Biochemist: What is the target?

Structural biologist: FlgA, the Pseudomonas flagellar basal body P-ring formation protein, or possibly one domain of it. The binder is a nanobody, and the site is mostly loops, with some strand.

Biochemist: The target sequence is MPAQVRLFRNVVTVMRPLKRDAIVSEEDVALRERDVSSLGQGFLASLDQAVGQKVVRQMVIDQVITPVALEQPQMIHKGDQVVIIARSGSLAVRMPGEAMSDGGFNEQIRVKNLNSQRVIKANVTGPGQVEVAM

The starting nanobody is EVQLVESGGGLVQPGGSLRLSCTTSTSLSSLLSTGWYRQAPGKQRELVASISKDGNIYYADSMKGRFTISRDNARNTVFLEMNNLTTEDTAVYYCNADKELKGGDTEDYWGQGTQVTVSS

Predicted complex (target, then binder):
């Protein structure tokens, strides 16, 4: 019969309970050594991978954080007034817009240009900010 | 698969104390964490305190050091000592346990709850 293989890694664990939709802070997590050989959903090896992310499902103290338990938080919500940045080389033009859907970093969303009333697709680049190539 | 039985609730005057007990049907060392939640009428269930298999403890901020969680591993029992109770502490108190599953997910278990009423 094959021997049981145990693999220990420093992995991100929960230091205090996290509710669904909470944004992970540095105080919520720590690296702890755990046997990772049975973690079929994976694990995180750096606190930077967890801090700032949104919790998808409640987690409890000492639980190992898996990648599927976290998602990027929304930076833009439907109806938000946003700045549309159109870049061409070194030229950047700023225009007022209204978000037509929610979006997180690097997500493409529909935005209404408030000057032209046209709806365009733009990428979320920060809170209240989207970008489009000219 | 895990059964939780609470006891120790009742009626107490403001400023009084109660000790809640929760007995588990399995070893506490087989559970990732155990703890207490409460639900007041018309409110959502909220965490009160939890203790992990390794003895790490968390208290909700609203307990202000008035509550103490502890356990007796030999008797598979988790306790919540509640002191300086006020009418705001009136709720059904639930024992909760979380068992770690293969792959890192958890499965939660709940007791039936015990009523704590703080009234003059």
């Amino acid at each position: 019969m094959p021997a049981q293989v145990r693999l220990f890694r420093n992995v991100v664990t929960v230091m205090r309970p996290l509710k669904r939709d909470a944004i992970v802070s540095e105080e919520d997590v720590a690296l702890r050594e755990r046997d990772v050989s049975s973690l079929g959903q994976g694990f995180l090896a750096s606190l930077d991978q967890a801090v700032g992310q949104k919790v998808v499902r409640q987690m409890v103290i000492d639980q190992v954080i898996t990648p599927v338990a976290l998602e990027q938080p929304q930076m833009i919500h439907k109806g938000d007034q946003v700045v549309i940045i159109a870049r061409s080389g070194s030229l950047a033009v700023r225009m007022p817009g209204e978000a037509m859907s929610d979006g997180g970093f690097n997500e493409q969303i529909r935005v209404k240009n408030l000057n032209s009333q046209r709806v365009i697709k733009a990428n979320v680049t920060g809170p209240g900010q989207v970008e489009v190539a000219m | 698969e895990v059964q939780l039985v609470e006891s120790g609730g009742g009626l107490v005057q403001p400023g009084g104390s109660l000790r809640l007990s929760c007995t588990t049907s399995t070893s506490l060392s087989s559970l990732l964490s155990t703890g207490w939640y409460r639900q007041a009428p018309g409110k959502q269930r909220e965490l009160v305190a939890s203790i992990s298999k390794d003895g790490n403890i968390y208290y909700a901020d609203s307990m202000k050091g008035r509550f103490t969680i502890s356990r007796d591993n030999a008797r598979n029992t988790v306790f919540l000592e509640m002191n300086n109770l006020t009418t705001e502490d009136t709720a059904v108190y639930y024992c909760n346990a979380d068992k770690e599953l293969k792959g890192g997910d958890t499965e939660d278990y709940w007791g039936q709850g015990t009523q704590v009423t703080v009234s003059s």

What does the site offer?

Structural biologist: With each chain numbered sequentially, the target offers nonpolar P17, V60 and I61, acidic D62, glutamines, and arginines R16, R32, R34 and R57. Every structure and outcome here is computed rather than measured. Each mutant is built on the baseline, the best design so far.

Biochemist: Take L32V, I57R, Y58R and D105S. L32, in CDR1, rests on target V60, D62 and Q63, and Y58, in CDR2, on target R16 and P17. I57 and D105 graze the target. Is predicted binding preserved, improved or reduced?

Structural biologist: Greatly reduced, with no reliable pose. Arginine near target R16 might be repelled, but the replacements can't be judged separately.

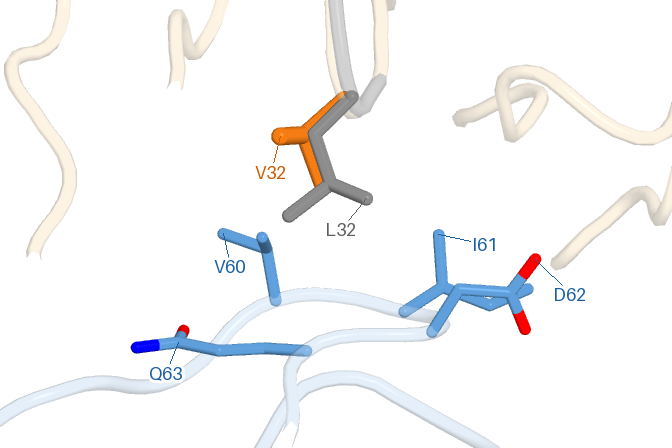
An overlay shows L32V near target V60, D62 and Q63, with the old side chain gray, the new orange and target residues blue. These views use one predicted model apiece and draw its polar contacts as dashes; some don't hold up in repeat predictions, and the text doesn't count them.

Biochemist: D54, in CDR2, sits near target D62, another acid. Is D54G a predicted improvement or regression?

Structural biologist: A large regression, without a dependable pose. Removing a like charge should help, so the contacts don't explain it. Glycine may loosen the loop.

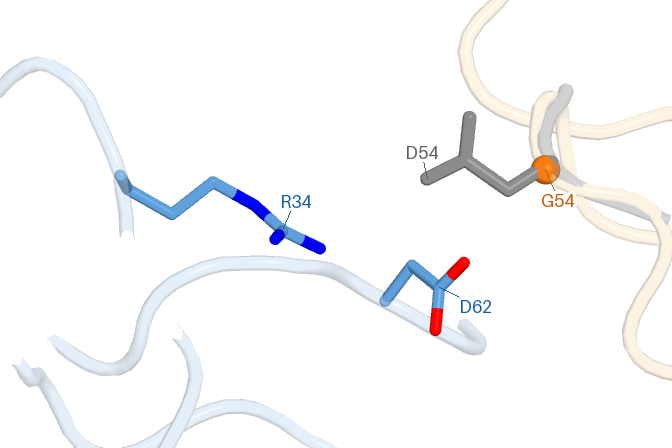
An overlay shows D54G near target R34 and D62.

Biochemist: Consider N56D, Y58Q, D98E and K102T. N56 hydrogen-bonds to target D62, Y58 lies on target R16 and P17, and in CDR3, D98 meets target V60 and K102 brushes target S38. Is predicted binding increased, decreased or unchanged?

Structural biologist: Sharply decreased, and the placement is uncertain. Putting an acid beside target D62 is one suspect among several.

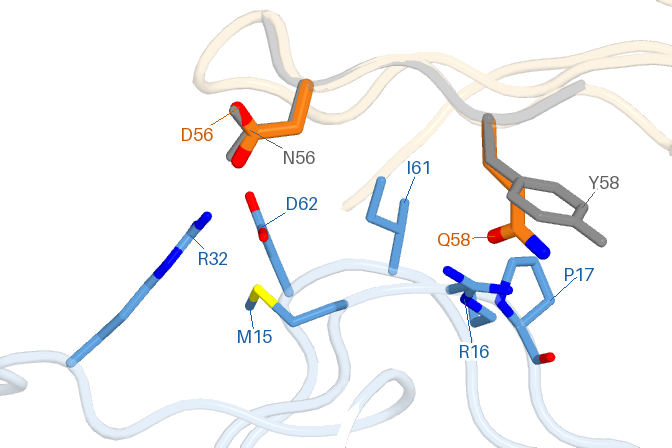
An overlay shows Y58Q and N56D near target R16, P17 and D62.

Biochemist: How does predicted binding respond to S50V, D98N, G104L and D108E? S50 skims target P17 and I61, D98 meets target V60, G104's backbone bonds to target Q63, and D108 has no steady partner.

Structural biologist: It improves, making this the baseline. V50 packs against target P17 and I61, N98 hydrogen-bonds to target Q58, and L104 reaches target Q41 while keeping the backbone bond. E108 grazes target Q58. Better nonpolar packing may help, though no replacement earns individual credit.

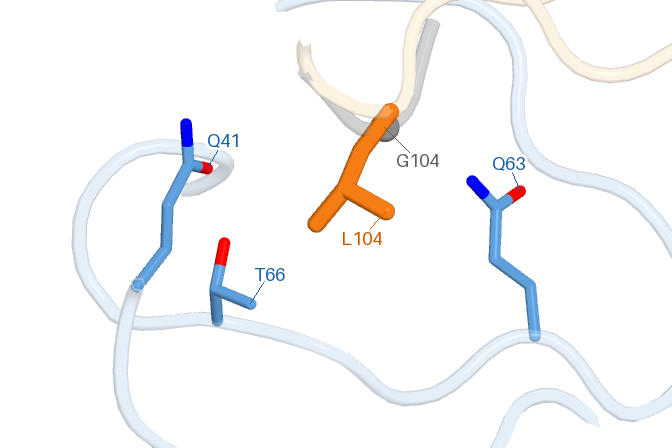
An overlay shows G104L near target Q41, Q63 and T66.

Biochemist: Now L32F, S33Y, V50F and D105T. L32 touches target V60, S33 grazes target V60 and I61, V50 covers target P17 and I61, and D105 forms a salt bridge with target R57. Predicted improvement or regression?

Structural biologist: A severe regression, with no convincing pose. The added rings may crowd the interface, and threonine can't form that salt bridge.

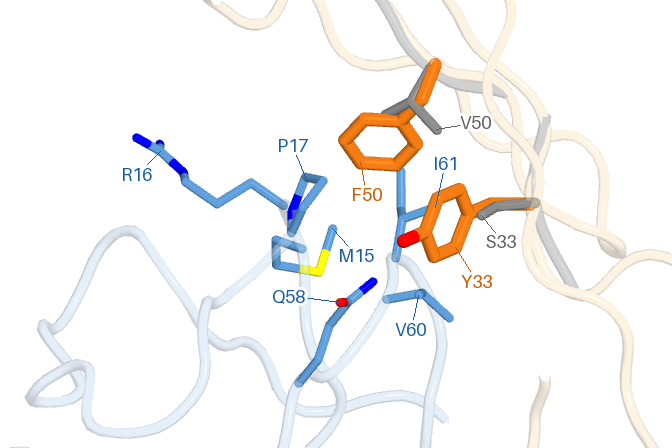
An overlay shows V50F and S33Y near target P17, V60 and I61.

Biochemist: Classify the predicted effect of S52V, Y58V, N98Q and D105E. S52, Y58 and N98 hydrogen-bond to target D62, R16 and Q58 respectively, and D105 pairs with target R57.

Structural biologist: Binding is expected to decrease greatly, and no pose is trustworthy. Valine side chains can't hydrogen-bond, and the longer replacements may misalign their polar groups.

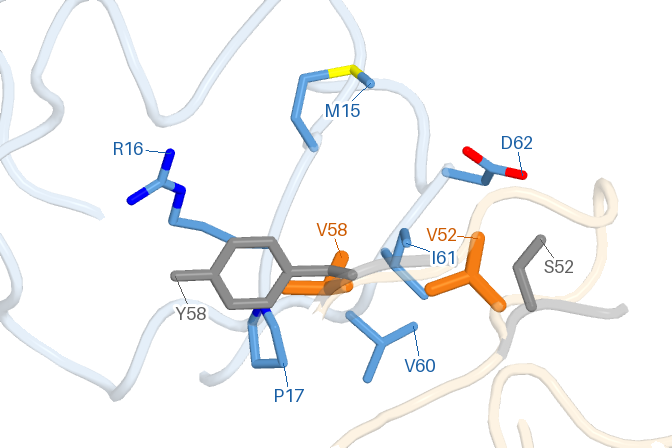
An overlay shows Y58V and S52V near target R16, I61 and D62.

Biochemist: S52, in CDR2, also nestles against target I61 and D62. Does S52T alone preserve, improve or reduce predicted binding?

Structural biologist: It greatly reduces it, leaving no credible pose. Threonine keeps a hydroxyl, so its extra methyl probably doesn't fit.

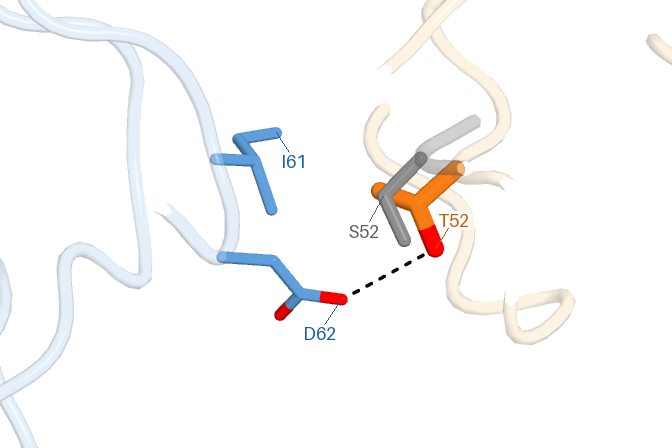
S52T is shown beside target I61 and D62.

Biochemist: I57, in CDR2, only brushes target I61. Is I57M a predicted improvement or regression?

Structural biologist: Neither; it performs on par. Methionine makes the same glancing contact, so the position seems peripheral. The baseline stays.

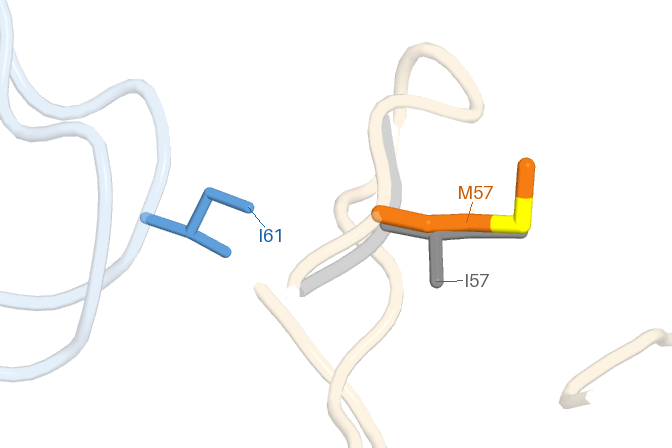
I57M is shown beside target I61.

Biochemist: I51, also in CDR2, likewise grazes target I61. Does I51W increase predicted binding, decrease it or leave it unchanged?

Structural biologist: It decreases it greatly. W51 has no steady target contact. Binder L47 and V50 leave target P17, and S52 stops packing on target I61, although L47 and Y58 find other partners. The bulky ring probably distorts the binding face.

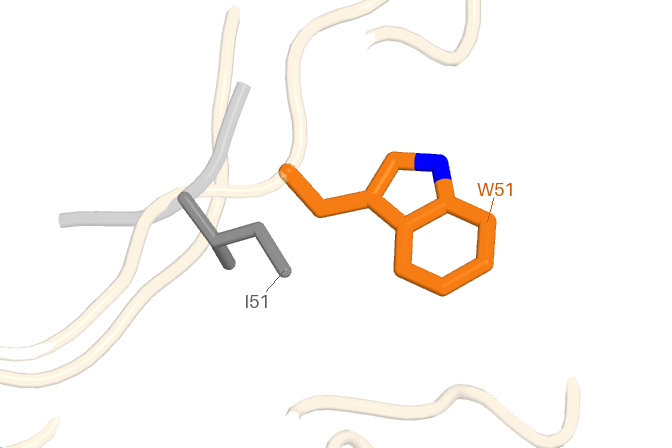
The binder's I51W replacement is shown close up.

Biochemist: Y58 lies against target R16 and hydrogen-bonds to it. What happens to predicted binding with Y58L?

Structural biologist: It is reduced. Leucine still touches target R16 but loses the bond, and binder L47 and V50 slip off target P17. A branched side chain may seat this edge less well than a flat ring.

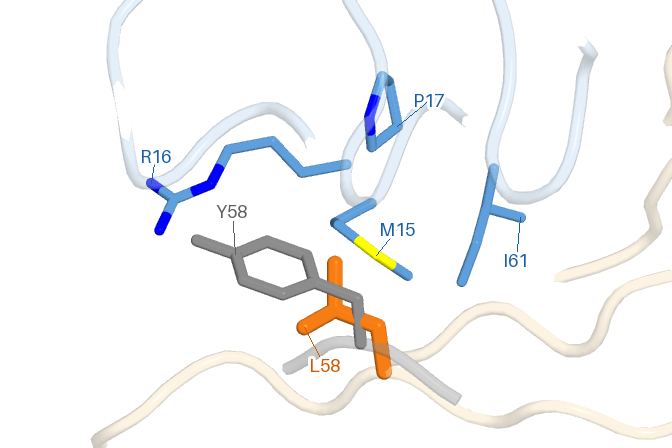
Y58L is shown beside target R16, P17 and I61.

Biochemist: Is I51L, replacing that isoleucine at the fringe of target I61, a predicted improvement or regression?

Structural biologist: Neither. Leucine grazes the same residue, and its similar size probably preserves the local structure.

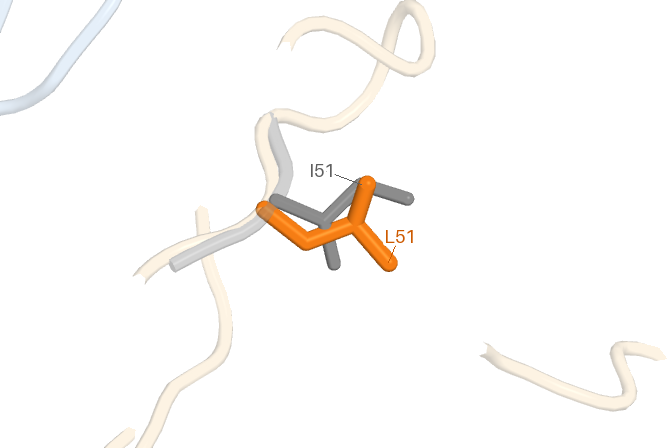
The binder's I51L replacement is shown close up.

Biochemist: Classify Y58H, again replacing the tyrosine bonded to target R16.

Structural biologist: Predicted binding is essentially unchanged. Histidine lies against target R16 without the hydrogen bond, suggesting that the ring matters more than the bond.

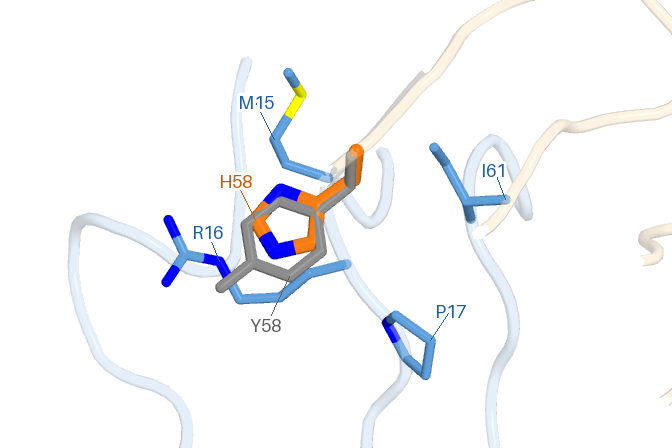
Y58H is shown beside target R16, P17 and I61.

Biochemist: N56, in CDR2, touches and hydrogen-bonds to target D62. Is predicted binding preserved, improved or reduced by N56W?

Structural biologist: Reduced. Tryptophan spreads across target M15, R32, I61 and D62 but loses the bond. The extra packing apparently can't replace a polar partner for that acid.

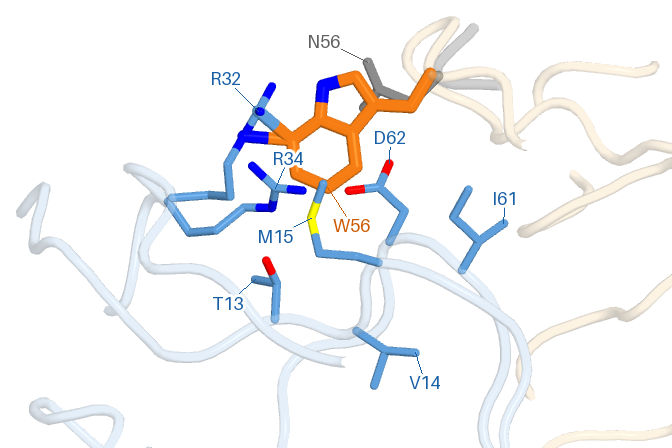
N56W is shown beside target M15, R32, I61 and D62.

Biochemist: Take L32N, I57T, L104R and T106V. L32 rests on target V60, L104 touches target Q41 and bonds to target Q63, and I57 and T106 make glancing contacts. Predicted improvement or regression?

Structural biologist: Neither; it's on par. N32 only skims target V60, R104 keeps target Q41 but loses the backbone bond, and T57 and V106 stay marginal. These positions seem tolerant, unless the effects cancel.

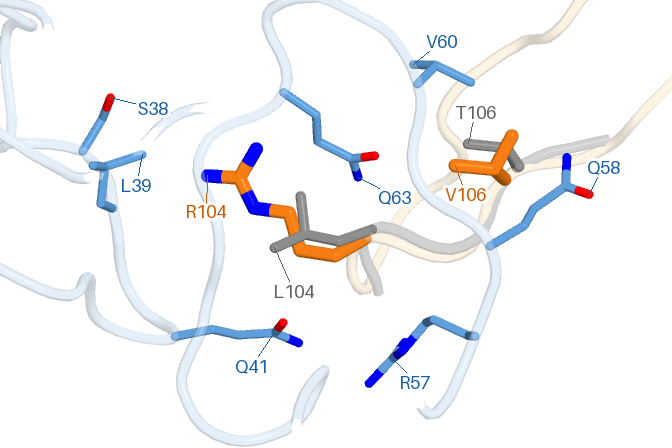
L104R and T106V are shown near target Q41, Q58, V60 and Q63.

Biochemist: D54 still sits near the like charge of target D62. Classify the predicted effect of D54Y.

Structural biologist: Binding is expected to increase, and this becomes the baseline. Y54 packs against target R34 and D62. Binder L32 regains target D62 and Q63, and L104 reaches target V64, though N98 loses its hydrogen bond. Since glycine also removed the charge, the ring's packing is probably important.

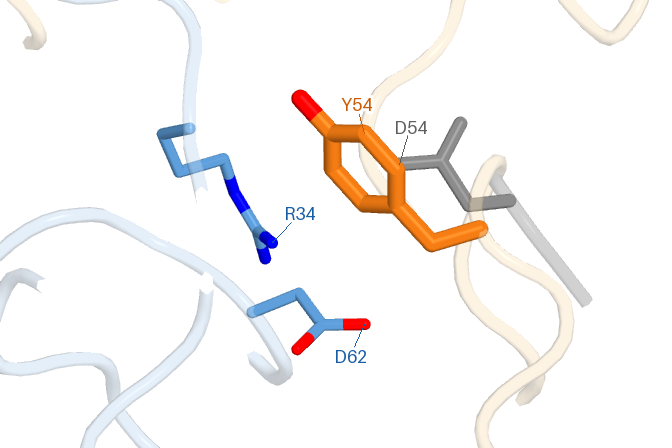
D54Y is shown beside target R34 and D62.

Biochemist: Consider S52Y, Y54Q, N56K and N98F. S52, Y54 and N56 surround target D62, N56 also bonds to target R32, and N98 touches target V60. How does predicted binding fare?

Structural biologist: It is greatly reduced, with no dependable pose. Tyrosine seems unlikely to fit where threonine fares so poorly, but the other replacements may contribute.

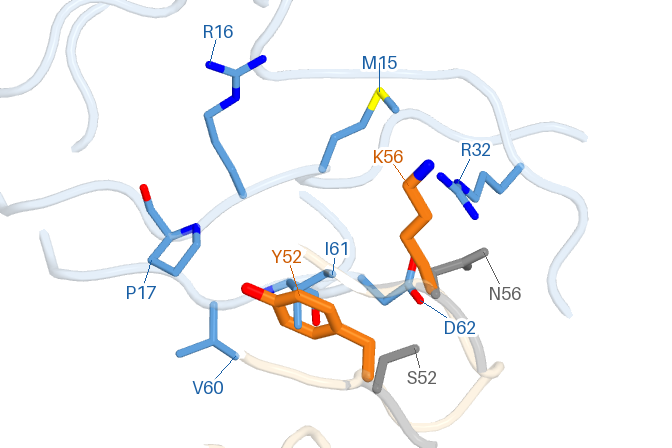
An overlay shows S52Y and N56K near target R32, I61 and D62.

Biochemist: Now V50S, N56S, K102S and L104G. V50 covers target P17 and I61, N56 bonds to target R32 and D62, K102 has no steady partner, and L104 touches target L39, V64 and T66. Predicted improvement or regression?

Structural biologist: Neither. Packing thins at S50 and G104, and S102 grazes target S38. But S56 still bonds to target D62, G104 keeps the backbone bond to target Q63, and binder G103 gains one to target S38. Those bonds may compensate.

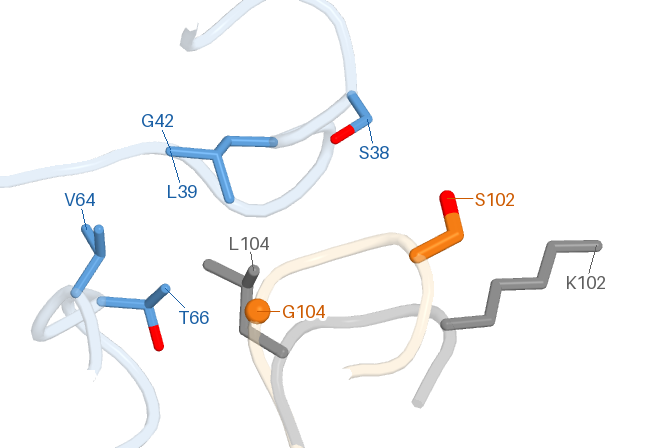
L104G and K102S are shown near target S38, L39, V64 and T66.

Biochemist: With Y54 in place, I57 still brushes target I61. Classify I57M here.

Structural biologist: Predicted binding is about unchanged. Methionine again makes only a glancing contact, as suits a peripheral position.

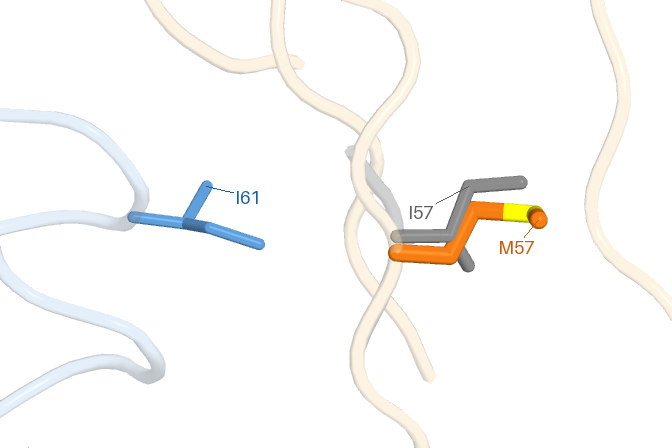
I57M is shown beside target I61.

Biochemist: Which design is best overall?

Structural biologist: The one carrying S50V, D54Y, D98N, G104L and D108E. It is predicted to bind far better than the start, with moderate confidence in the interface.

Its sequence is EVQLVESGGGLVQPGGSLRLSCTTSTSLSSLLSTGWYRQAPGKQRELVAVISKYGNIYYADSMKGRFTISRDNARNTVFLEMNNLTTEDTAVYYCNANKELKGLDTEEYWGQGTQVTVSS

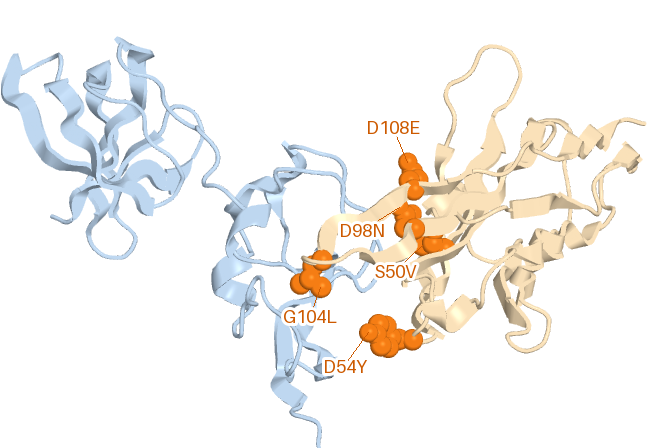
The final complex shows the target pale blue, the binder pale orange and the replaced side chains as orange spheres.

Biochemist: What does this target want from a binder?

Structural biologist: The predictions favor a CDR2 fitted around target I61 and D62: serine at 52, tyrosine at 54 reaching target R34, and a small hydrogen-bonding residue at 56. They also favor a ring at 58 against target R16 and a leucine-sized residue at 51.

Around that core, framework L47 and nearby V50 cover target P17, while L32 and N98 meet target V60. In CDR3, L104's backbone bonds to target Q63, D105 pairs with target R57 and E108 bonds to target Q58, although none of these is tested alone. Positions 57 and 104 appear tolerant.

The predictions argue against enlarging S52, glycine at 54, tryptophan at 51 or 56, and leucine at 58.